# Replacements in a minibinder against Aliarcobacter Avd

The target is the diversity-generating retroelement protein Avd from Aliarcobacter.

Target sequence: MENRYFLIEKKIKDLISYINIYSKHLPKHEKYVLGEKLRRLSYEILELAITVNKKVFKKTDLTQLNIKHEILRQLVEVSYDLGYVDKVQRYHHLSLLIDELGKMIGSWIKKLPKSGEN

Starting binder: EEQEEKKKKVLKRLSRLEKWLEKELKKWEKMKKEDDSDSGDDDEDDDNGDSVPALIKFLKEIIKLVKPLNKYVRKNF

In silico complex, binder last:
């Protein structure tokens, strides 16, 4: 539990697990369109986090991670705006996980060397 | 009528996302331009996974994925 990466990885895995639950309650047609996009993004986020952890120079890959995270947030917001969520608590729980991960990614970016420091 | 309001809200959100992505792309293109006083835009360094040109390509690809969502919403709602 000393490694920032381990905490981020755990949060991403929690997010993946809940996206599977969230997607089950989407309308049937959206399970295979929007639900698939949400799940795909969540797995891509995990893959990218693993890649960032292995690299010396992390800035551009962390930026990609941050962008995929924002897209995930926006697609969840779209699913809510379209009225696909019959229990608002599922949206709020997913939004909380997304917010918490966003703070962790932001903190990771802030801890990177500025001005070309490694 | 309620569907029309939901549709407008979603289209506005998707437009904001597209603008946000384009702003990020311009930011990184500007950063690349300031470091590169010449148009040496062939990237022959292929062993570096953390590069500004790769990020620019990634942003362009993401924008291409997001744009069809606007069409999807217009067509299906």
């Amino acid at each position: 539990m000393e490694n920032r990466y381990f905490l981020i990885e755990k949060k991403i895995k929690d997010l993946i697990s809940y996206i599977n639950i969230y997607s089950k309650h989407l309308p049937k047609h959206e399970k295979y369109v929007l639900g698939e996009k949400l799940r795909r993004l969540s797995y891509e986020i995990l893959e990218l986090a693993i890649t960032v952890n292995k690299k010396v120079f992390k800035k551009t890959d962390l930026t990609q991670l941050n962008i995929k995270h924002e897209i995930l947030r926006q697609l969840v917001e779209v699913s809510y705006d379209l009225g696909y969520v019959d229990k608002v608590q599922r949206y709020h729980h997913l939004s909380l996980l997304i917010d918490e991960l966003g703070k962790m990614i932001g903190s990771w970016i802030k801890k990177l060397p500025k001005s070309g420091e490694n | 009528e309620e569907q029309e309001e939901k549709k407008k809200k979603v289209l506005k959100r998707l437009s904001r996302l597209e603008k946000w992505l384009e702003k990020e792309l311009k930011k990184w293109e500007k950063m690349k331009k300031e470091d590169d006083s010449d148009s040496g835009d062939d990237d022959e360094d292929d062993d570096n996974g953390d590069s500004v040109p790769a990020l620019i390509k990634f942003l362009k690809e993401i924008i291409k994925l997001v744009k069809p969502l606007n069409k999807y919403v217009r067509k299906n709602f």

All structures and outcomes here come from computation, and none was measured in an experiment.

## Round 1

Q: What does Val73Ala, late in the binder's second helix, do to the starting design?

A: The modelled interface improves, and this variant becomes the parent, the design on which further replacements are made. Neither side chain holds a steady contact with the target, but the binder shifts. Its Trp20 and Leu21 gain packing against target Ile71, and its Trp28 against Ile67, while its Lys9 loses packing against Asp81 and its Val10 leaves Val78 and Leu82. The benefit seems to come indirectly, from this new seating.

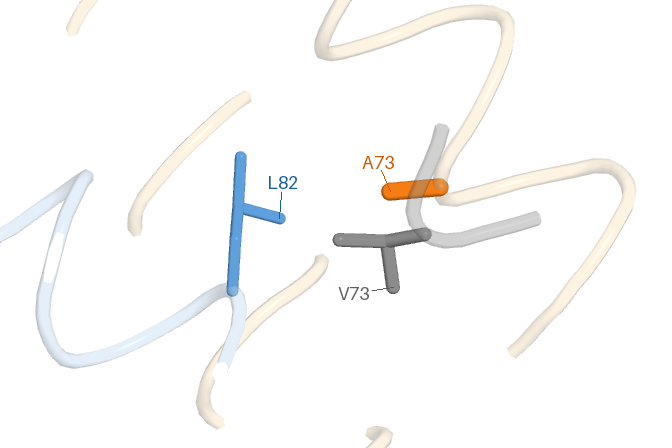
Val73Ala near target Leu82, with the old binder laid onto the new pose, the old side chain gray, the new one orange and the target residue blue. In every panel, a dashed line is a polar contact in that particular model; the description keeps to bonds found in a majority of the models.

## Round 2

Q: How does the binder fare with Val10Asn + Glu61Gln + Leu69Val, spread over both helices?

A: It ranks far lower, and the parent stays. In the parent, Val10 rests against target Asp81, Glu61 forms a salt bridge with target Arg40, and Leu69 meets target Leu82. The variant cannot be placed reliably. Lost charge and reduced nonpolar contact are both plausible causes, but their effects cannot be separated.

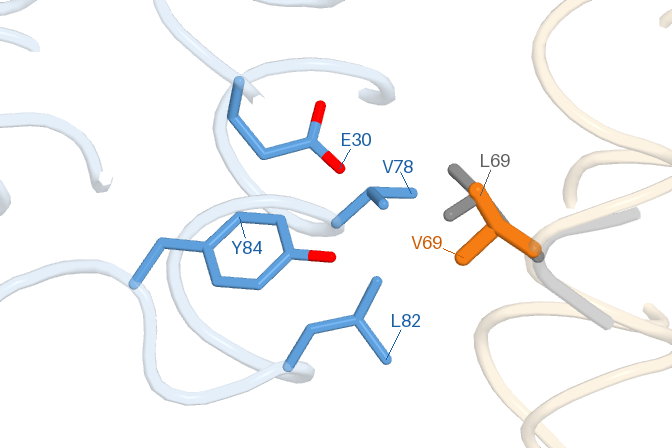
Leu69Val, laid onto the parent's pose, with target Glu30, Val78, Leu82 and Tyr84.

## Round 3

Q: Leu59Ile exchanges one isomer for another in the binder's second helix. What follows?

A: Computed binding goes down, so leucine is kept. Binder Leu59 only grazes target Ile71, and the variant has no dependable pose. Isoleucine branches closer to the backbone and may suit the helix less well, but so light a contact does not explain the loss.

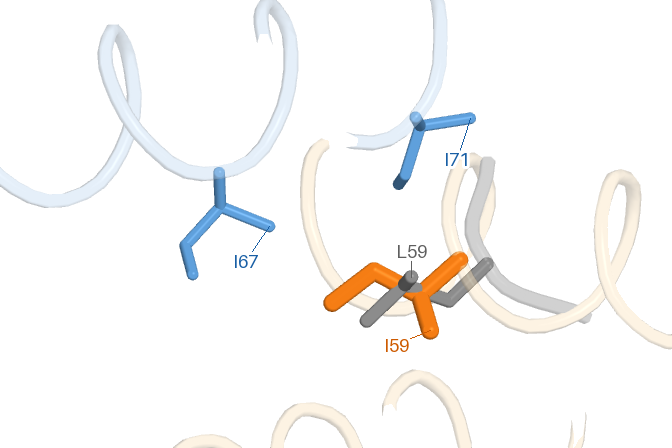
Leu59Ile, superposed on the parent's pose, with target Ile67 and Ile71.

## Round 4

Q: What comes of Arg13Lys + Asn48Glu + Ile62Phe, in the binder's first helix, connecting loop and second helix respectively?

A: The ranking is essentially unchanged, and the parent is retained. Lysine preserves arginine's salt bridges to target Glu77 and Asp81, while Glu48 gives up a faint contact with target Lys55. Phe62 reaches target Leu41 and Leu75 as well as the Ile71 that isoleucine already met. The backbone of binder Ser51 also gains a hydrogen bond to target Gln64, and binder Leu55 reaches Ile67. These extra contacts bring no net gain, perhaps because opposing effects cancel.

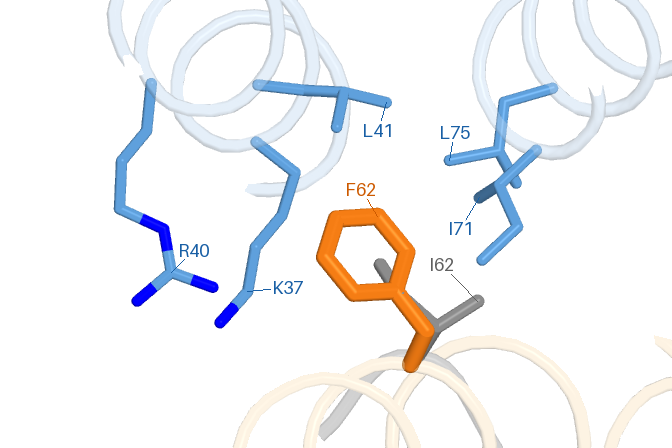
Ile62Phe among target Lys37, Arg40, Leu41, Ile71 and Leu75.

## Round 5

Q: Suppose the binder's helices receive Arg13Gly + Glu61Gly + Val66Glu. What is the prediction?

A: The variant is predicted to bind far more weakly and is dropped. No convincing complex emerges. The glycines remove the side chains that paired with target Glu77, Asp81 and Arg40, and may also loosen the helices. Glu66 puts a charge where valine lightly touched target Leu75. Any of these could contribute.

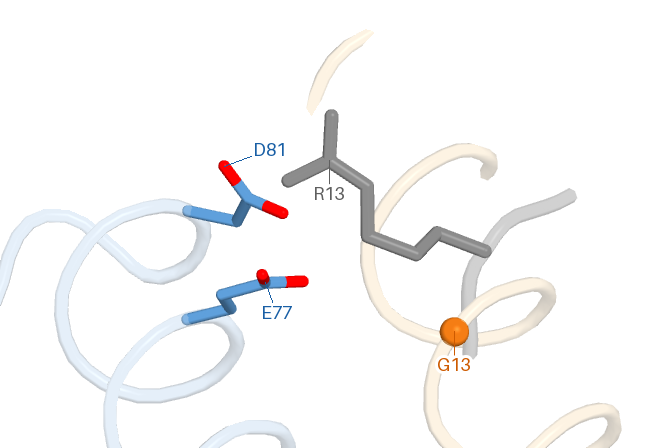
Arg13Gly opposite target Glu77 and Asp81.

## Round 6

Q: And what of Arg13Leu alone, in the binder's first helix?

A: It underperforms by a wide margin in silico, leaving the parent in place. Arginine paired with target Glu77 and Asp81, whereas the leucine variant finds no trustworthy pose. Since leucine is comfortable in helices, the likely problem is the missing positive charge opposite this acidic patch.

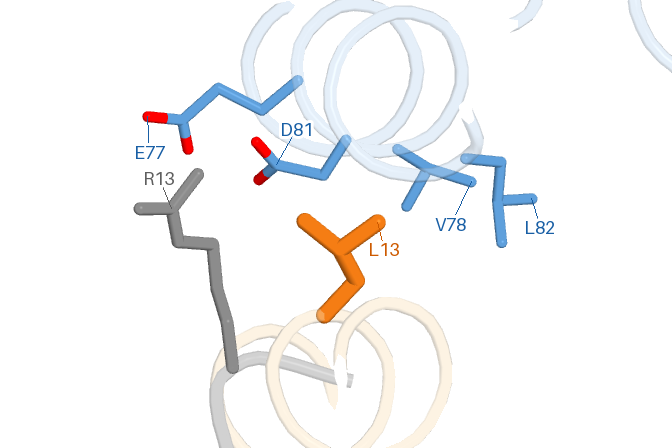
Arg13Leu with target Glu77, Val78, Asp81 and Leu82.

## Round 7

Q: Where does Glu24Met + Leu65Ala, one replacement in each binder helix, rank?

A: It ranks lower and is not carried forward. The parent's Glu24 merely brushes target Ile67, but its Leu65 lies against target Lys37 and Leu75. The variant's placement is uncertain. Alanine is probably too short to preserve that packing, although methionine may share the responsibility.

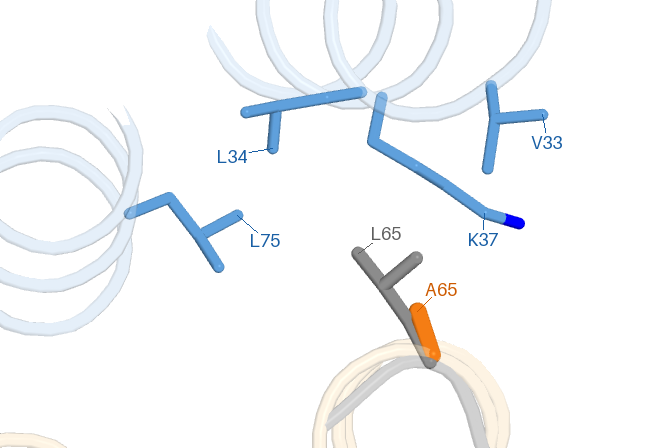
Leu65Ala, laid onto the parent's pose, with target Val33, Leu34, Lys37 and Leu75.

## Round 8

Q: How does the interface respond to Leu17Met + Phe58Arg, in the binder's first and second helices?

A: The modelled interface deteriorates sharply, and the parent stands. Its Leu17 contacts target Gln74, and its Phe58 covers target Leu41, Glu44 and Ile71. Arginine might be unwelcome near target Arg40 and Lys68, but with no reliable pose and a second replacement present, that remains conjecture.

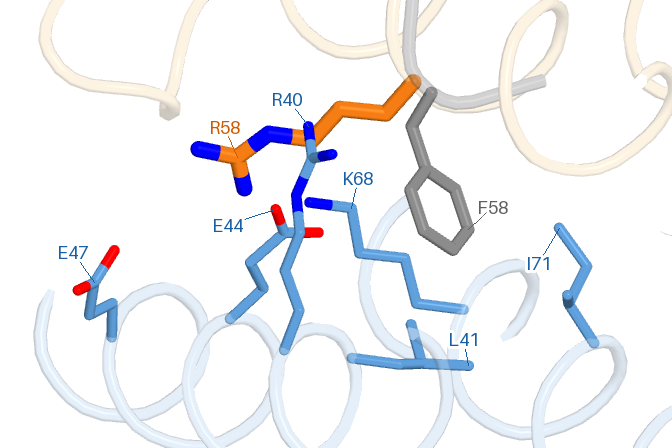
Phe58Arg, superposed on the parent's pose, with target Arg40, Leu41, Glu44, Glu47, Lys68 and Ile71.

## Round 9

Q: What happens with Leu14Phe + Phe58Asn + Glu61Asp, again across both binder helices?

A: Computed binding goes down steeply, and none of these is kept. The variant's position on the target is unresolved. Phenylalanine may crowd target Val78, where Leu14 sat, while asparagine offers less surface to target Leu41 and Ile71. Aspartate keeps the charge of Glu61 but may fall short of target Arg40. No single cause is isolated.

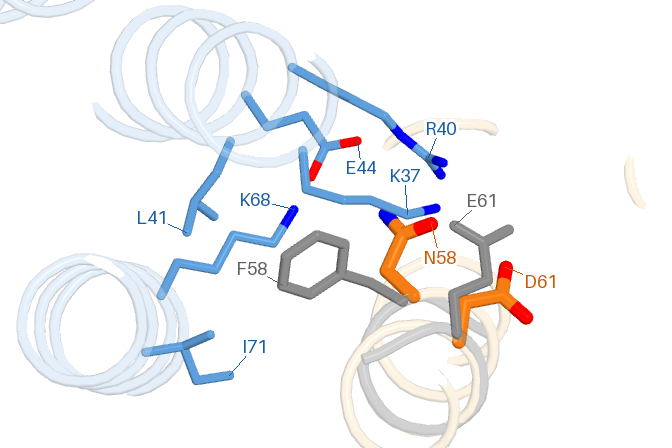
Phe58Asn + Glu61Asp, laid onto the parent's pose, with target Lys37, Arg40, Leu41, Glu44, Lys68 and Ile71.

## Round 10

Q: What does Arg13Lys, in the binder's first helix, do by itself?

A: It outperforms the parent in silico and takes its place. Lysine retains the salt bridges to target Glu77 and Asp81, and binder Leu55 gains packing against target Ile67. Together with the leucine result, this suggests that position 13 needs a positive charge, though the local contacts do not explain lysine's advantage. It also suggests that the accompanying replacements in round 4 offset a benefit.

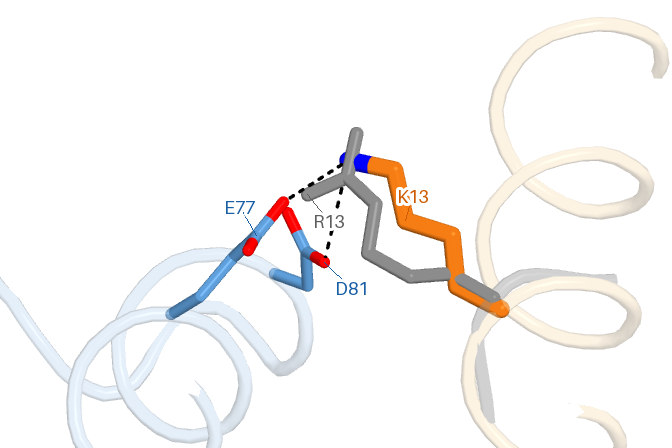
Arg13Lys facing target Glu77 and Asp81.

## Round 11

Q: Leu17Phe + Asn48Asp + Leu65Tyr alters both binder helices and the loop between them. With what result?

A: The design is predicted to bind far more tightly and becomes the parent. Phe17 keeps leucine's contact with target Gln74 and extends to Leu75 and Val78. Tyr65 still meets target Lys37 and Leu75, adds Val33 and Leu34, and forms a hydrogen bond to Glu30. Binder position 48 has no lasting contact before or after. The rings probably help by covering more nonpolar surface, with tyrosine's hydroxyl also finding a polar partner, but the credit cannot be divided.

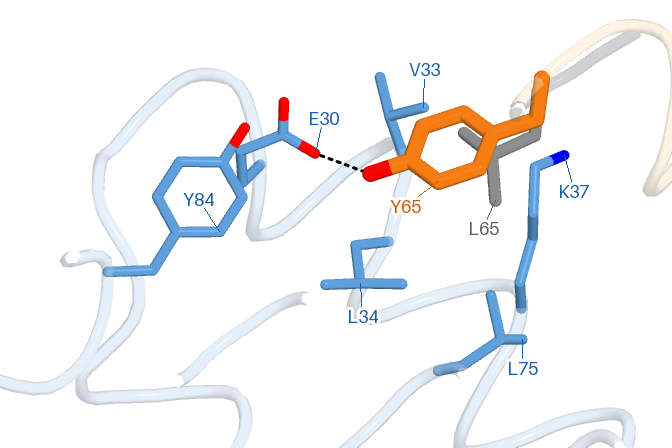
Leu65Tyr among target Glu30, Val33, Leu34, Lys37, Leu75 and Tyr84.

## Round 12

Q: What is the effect of Glu61Trp + Tyr65Trp, a turn apart in the binder's second helix?

A: The modelled interface deteriorates, so the parent is unchanged. Trp61 lies against target Lys37 and Arg40 but cannot form glutamate's salt bridges to them. Trp65 keeps target Leu34, Lys37 and Leu75 while losing Val33 and the hydrogen bond to Glu30. These losses appear to outweigh both the removal of a like charge near target Glu36 and a new contact between binder Phe58 and target Glu44.

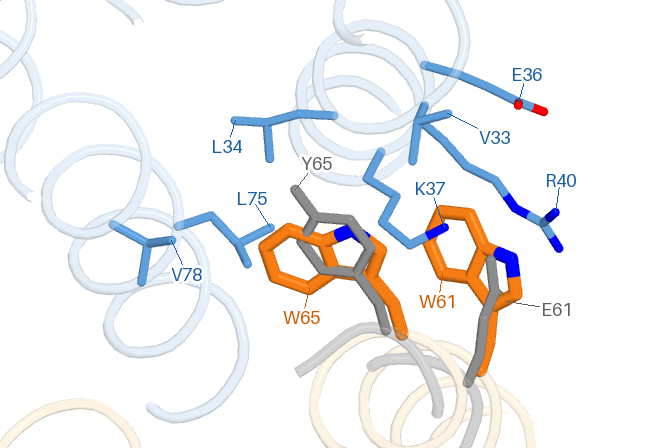
Glu61Trp + Tyr65Trp with target Val33, Leu34, Glu36, Lys37, Arg40, Leu75 and Val78.

## Round 13

Q: How does Leu55Phe + Phe58Thr, early in the binder's second helix, compare with the parent?

A: It ranks higher, and both replacements are carried forward. Phe55 meets target Gln64, Ile67 and Lys68, as leucine did. Thr58 leaves target Leu41 and Ile71 for Lys68. Meanwhile, binder Phe17 gains target Ile71, and binder Glu61 loses its salt bridge to Lys37. Moving the bulk along the helix may let the binder settle better, though neither replacement is tested alone. In this setting, position 58 evidently does not require a ring.

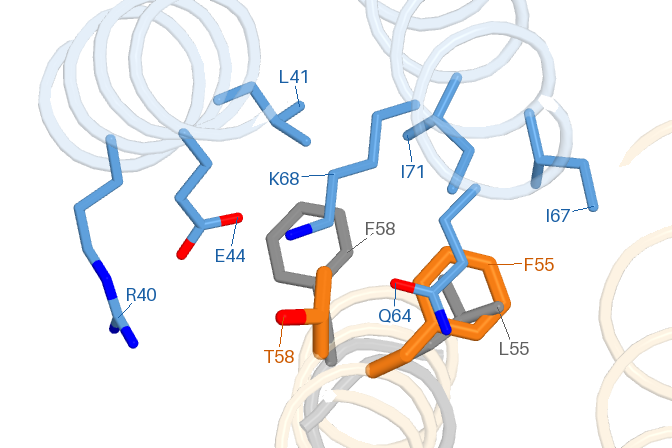
Leu55Phe + Phe58Thr with target Arg40, Leu41, Glu44, Gln64, Ile67, Lys68 and Ile71.

## Round 14

Q: Farther along the same binder helix, what does Leu69Phe bring?

A: Predicted binding is weaker, and leucine remains. The ring keeps target Leu82 and adds Val78, while binder Phe77 gains target Asp81. The added contacts do not account for the decline; one possibility is that the larger side chain fits only with strain.

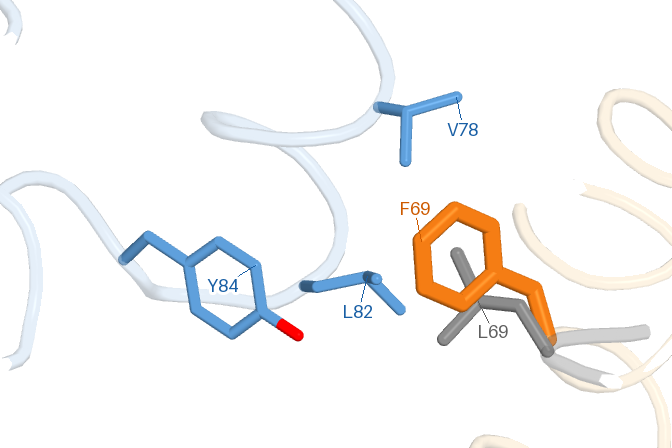
Leu69Phe beside target Val78, Leu82 and Tyr84.

## Round 15

Q: Back in the binder's first helix, how does Leu21Tyr fare?

A: It ranks far below the parent and is discarded. Both side chains contact target Ile71, but with tyrosine present, binder Phe17 no longer does. A bulky ring with a polar tip may disturb the nonpolar cluster there, although that contact change hardly explains so large a fall.

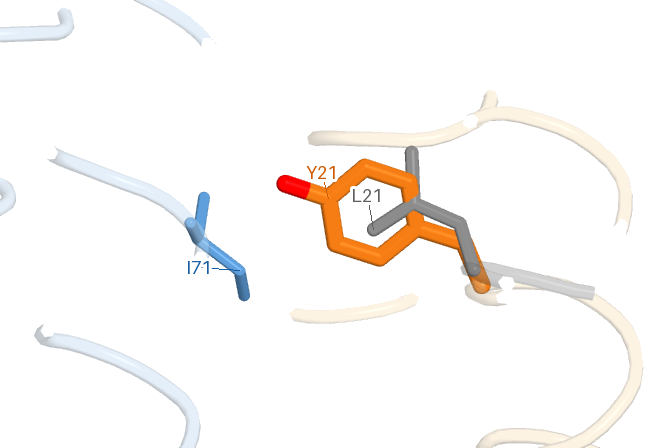
Leu21Tyr next to target Ile71.

## Round 16

Q: What does the prediction make of Tyr65Ser, in the binder's second helix?

A: Computed binding goes down, and tyrosine is retained. Serine just skims target Lys37, giving up the hydrogen bond to Glu30 and the packing against Val33, Leu34 and Leu75. Binder Leu69 also loses target Leu82. A hydroxyl alone seems insufficient without the ring that covers this patch and carries it within reach of its partner.

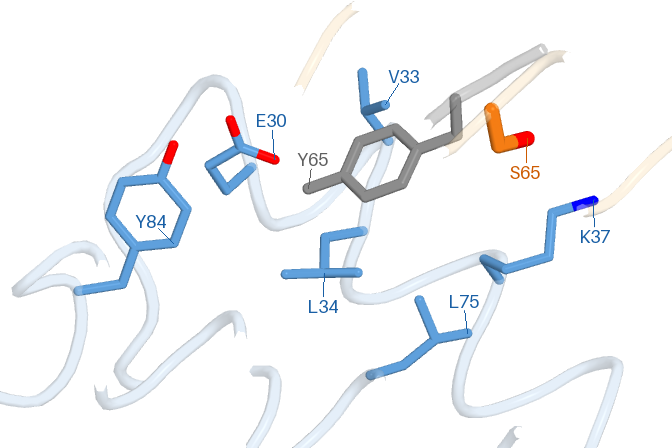
Tyr65Ser with target Glu30, Val33, Leu34, Lys37, Leu75 and Tyr84.

## Round 17

Q: Phe77Asn changes the binder's C-terminal residue, just beyond the second helix. What is the outcome?

A: The variant underperforms in silico and is set aside. Phenylalanine leans on target Leu82, whereas asparagine makes no persistent contact. Even at the end of the chain, nonpolar packing appears to contribute.

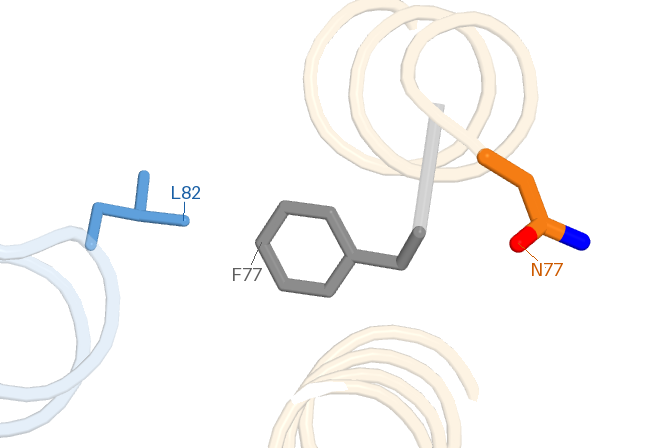
Phe77Asn near target Leu82.

## Round 18

Q: What follows from Phe55Glu, early in the binder's second helix?

A: The binder is expected to bind more weakly, so the parent keeps phenylalanine. Glutamate still meets target Gln64 and forms a salt bridge with Lys68, but abandons Ile67. Binder Thr58 trades packing for a hydrogen bond with target Lys68, the backbone of binder Ser51 bonds to Gln64, and binder Glu61 regains its bridge to Lys37. However, binder Trp20 loses target Ile67, and binder Trp28 loses Thr63. The polar gains apparently do not repay the lost packing.

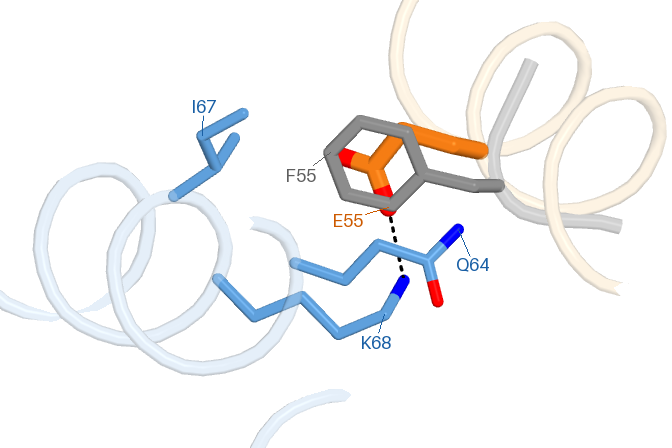
Phe55Glu with target Gln64, Ile67 and Lys68.

## Round 19

Q: How does Glu24Gln, which turns an acid into an amide in the binder's first helix, affect the design?

A: Computed binding stays about level, and the parent is kept. Either side chain makes only glancing contact with target Ile67, which suggests that the charge here matters little.

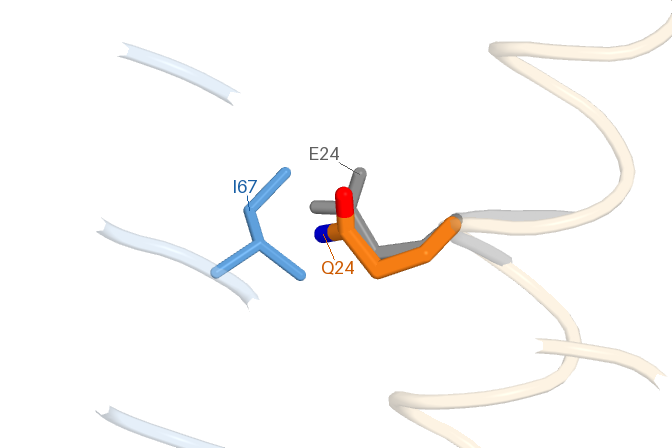
Glu24Gln beside target Ile67.

## The resulting design

The best design overall is the parent established in round 13, carrying Arg13Lys + Leu17Phe + Asn48Asp + Leu55Phe + Phe58Thr + Leu65Tyr + Val73Ala. It ranks far higher than the starting binder, and its interface is predicted with confidence.

Final binder: EEQEEKKKKVLKKLSRFEKWLEKELKKWEKMKKEDDSDSGDDDEDDDDGDSVPAFIKTLKEIIKYVKPLNKYARKNF

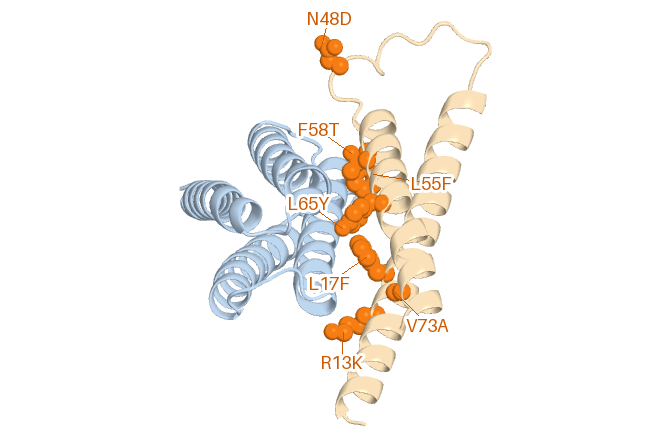
The whole final complex, with the target pale blue, the binder pale orange and the side chains that differ from the start as orange spheres.

## What Avd wants from a binder

The predictions favor nonpolar coverage of the target's helical surface along Ile67, Ile71, Leu75, Val78 and Leu82. Binder Trp20, Trp28 and Phe55 gather around target Ile67, and binder Phe17, Trp20, Leu21 and Ile62 around target Ile71. Farther along, binder Leu14 covers target Val78, while binder Leu69 and Phe77 meet target Leu82. The phenylalanines at binder positions 17 and 55 and the small threonine at 58 are favored as parts of combinations, and alanine at 73 seems to help through the overall pose.

Around this core, the predictions favor well-matched polar partners. Binder position 13 calls for a positive charge, preferably lysine, opposite target Glu77 and Asp81. Position 65 does best with tyrosine, which packs against target Val33, Leu34, Lys37 and Leu75 while reaching Glu30. Glutamate at 61 pairs with target Arg40, and every variant replacing it ranks lower, though each also carries other changes.

The predictions argue against removing the charge at binder position 13, shrinking 65, or exchanging the ring for glutamate at 55 or asparagine at 77. They also favor keeping leucine over tyrosine at 21, isoleucine at 59 and phenylalanine at 69. A larger side chain or an added contact does not by itself improve the modelled interface.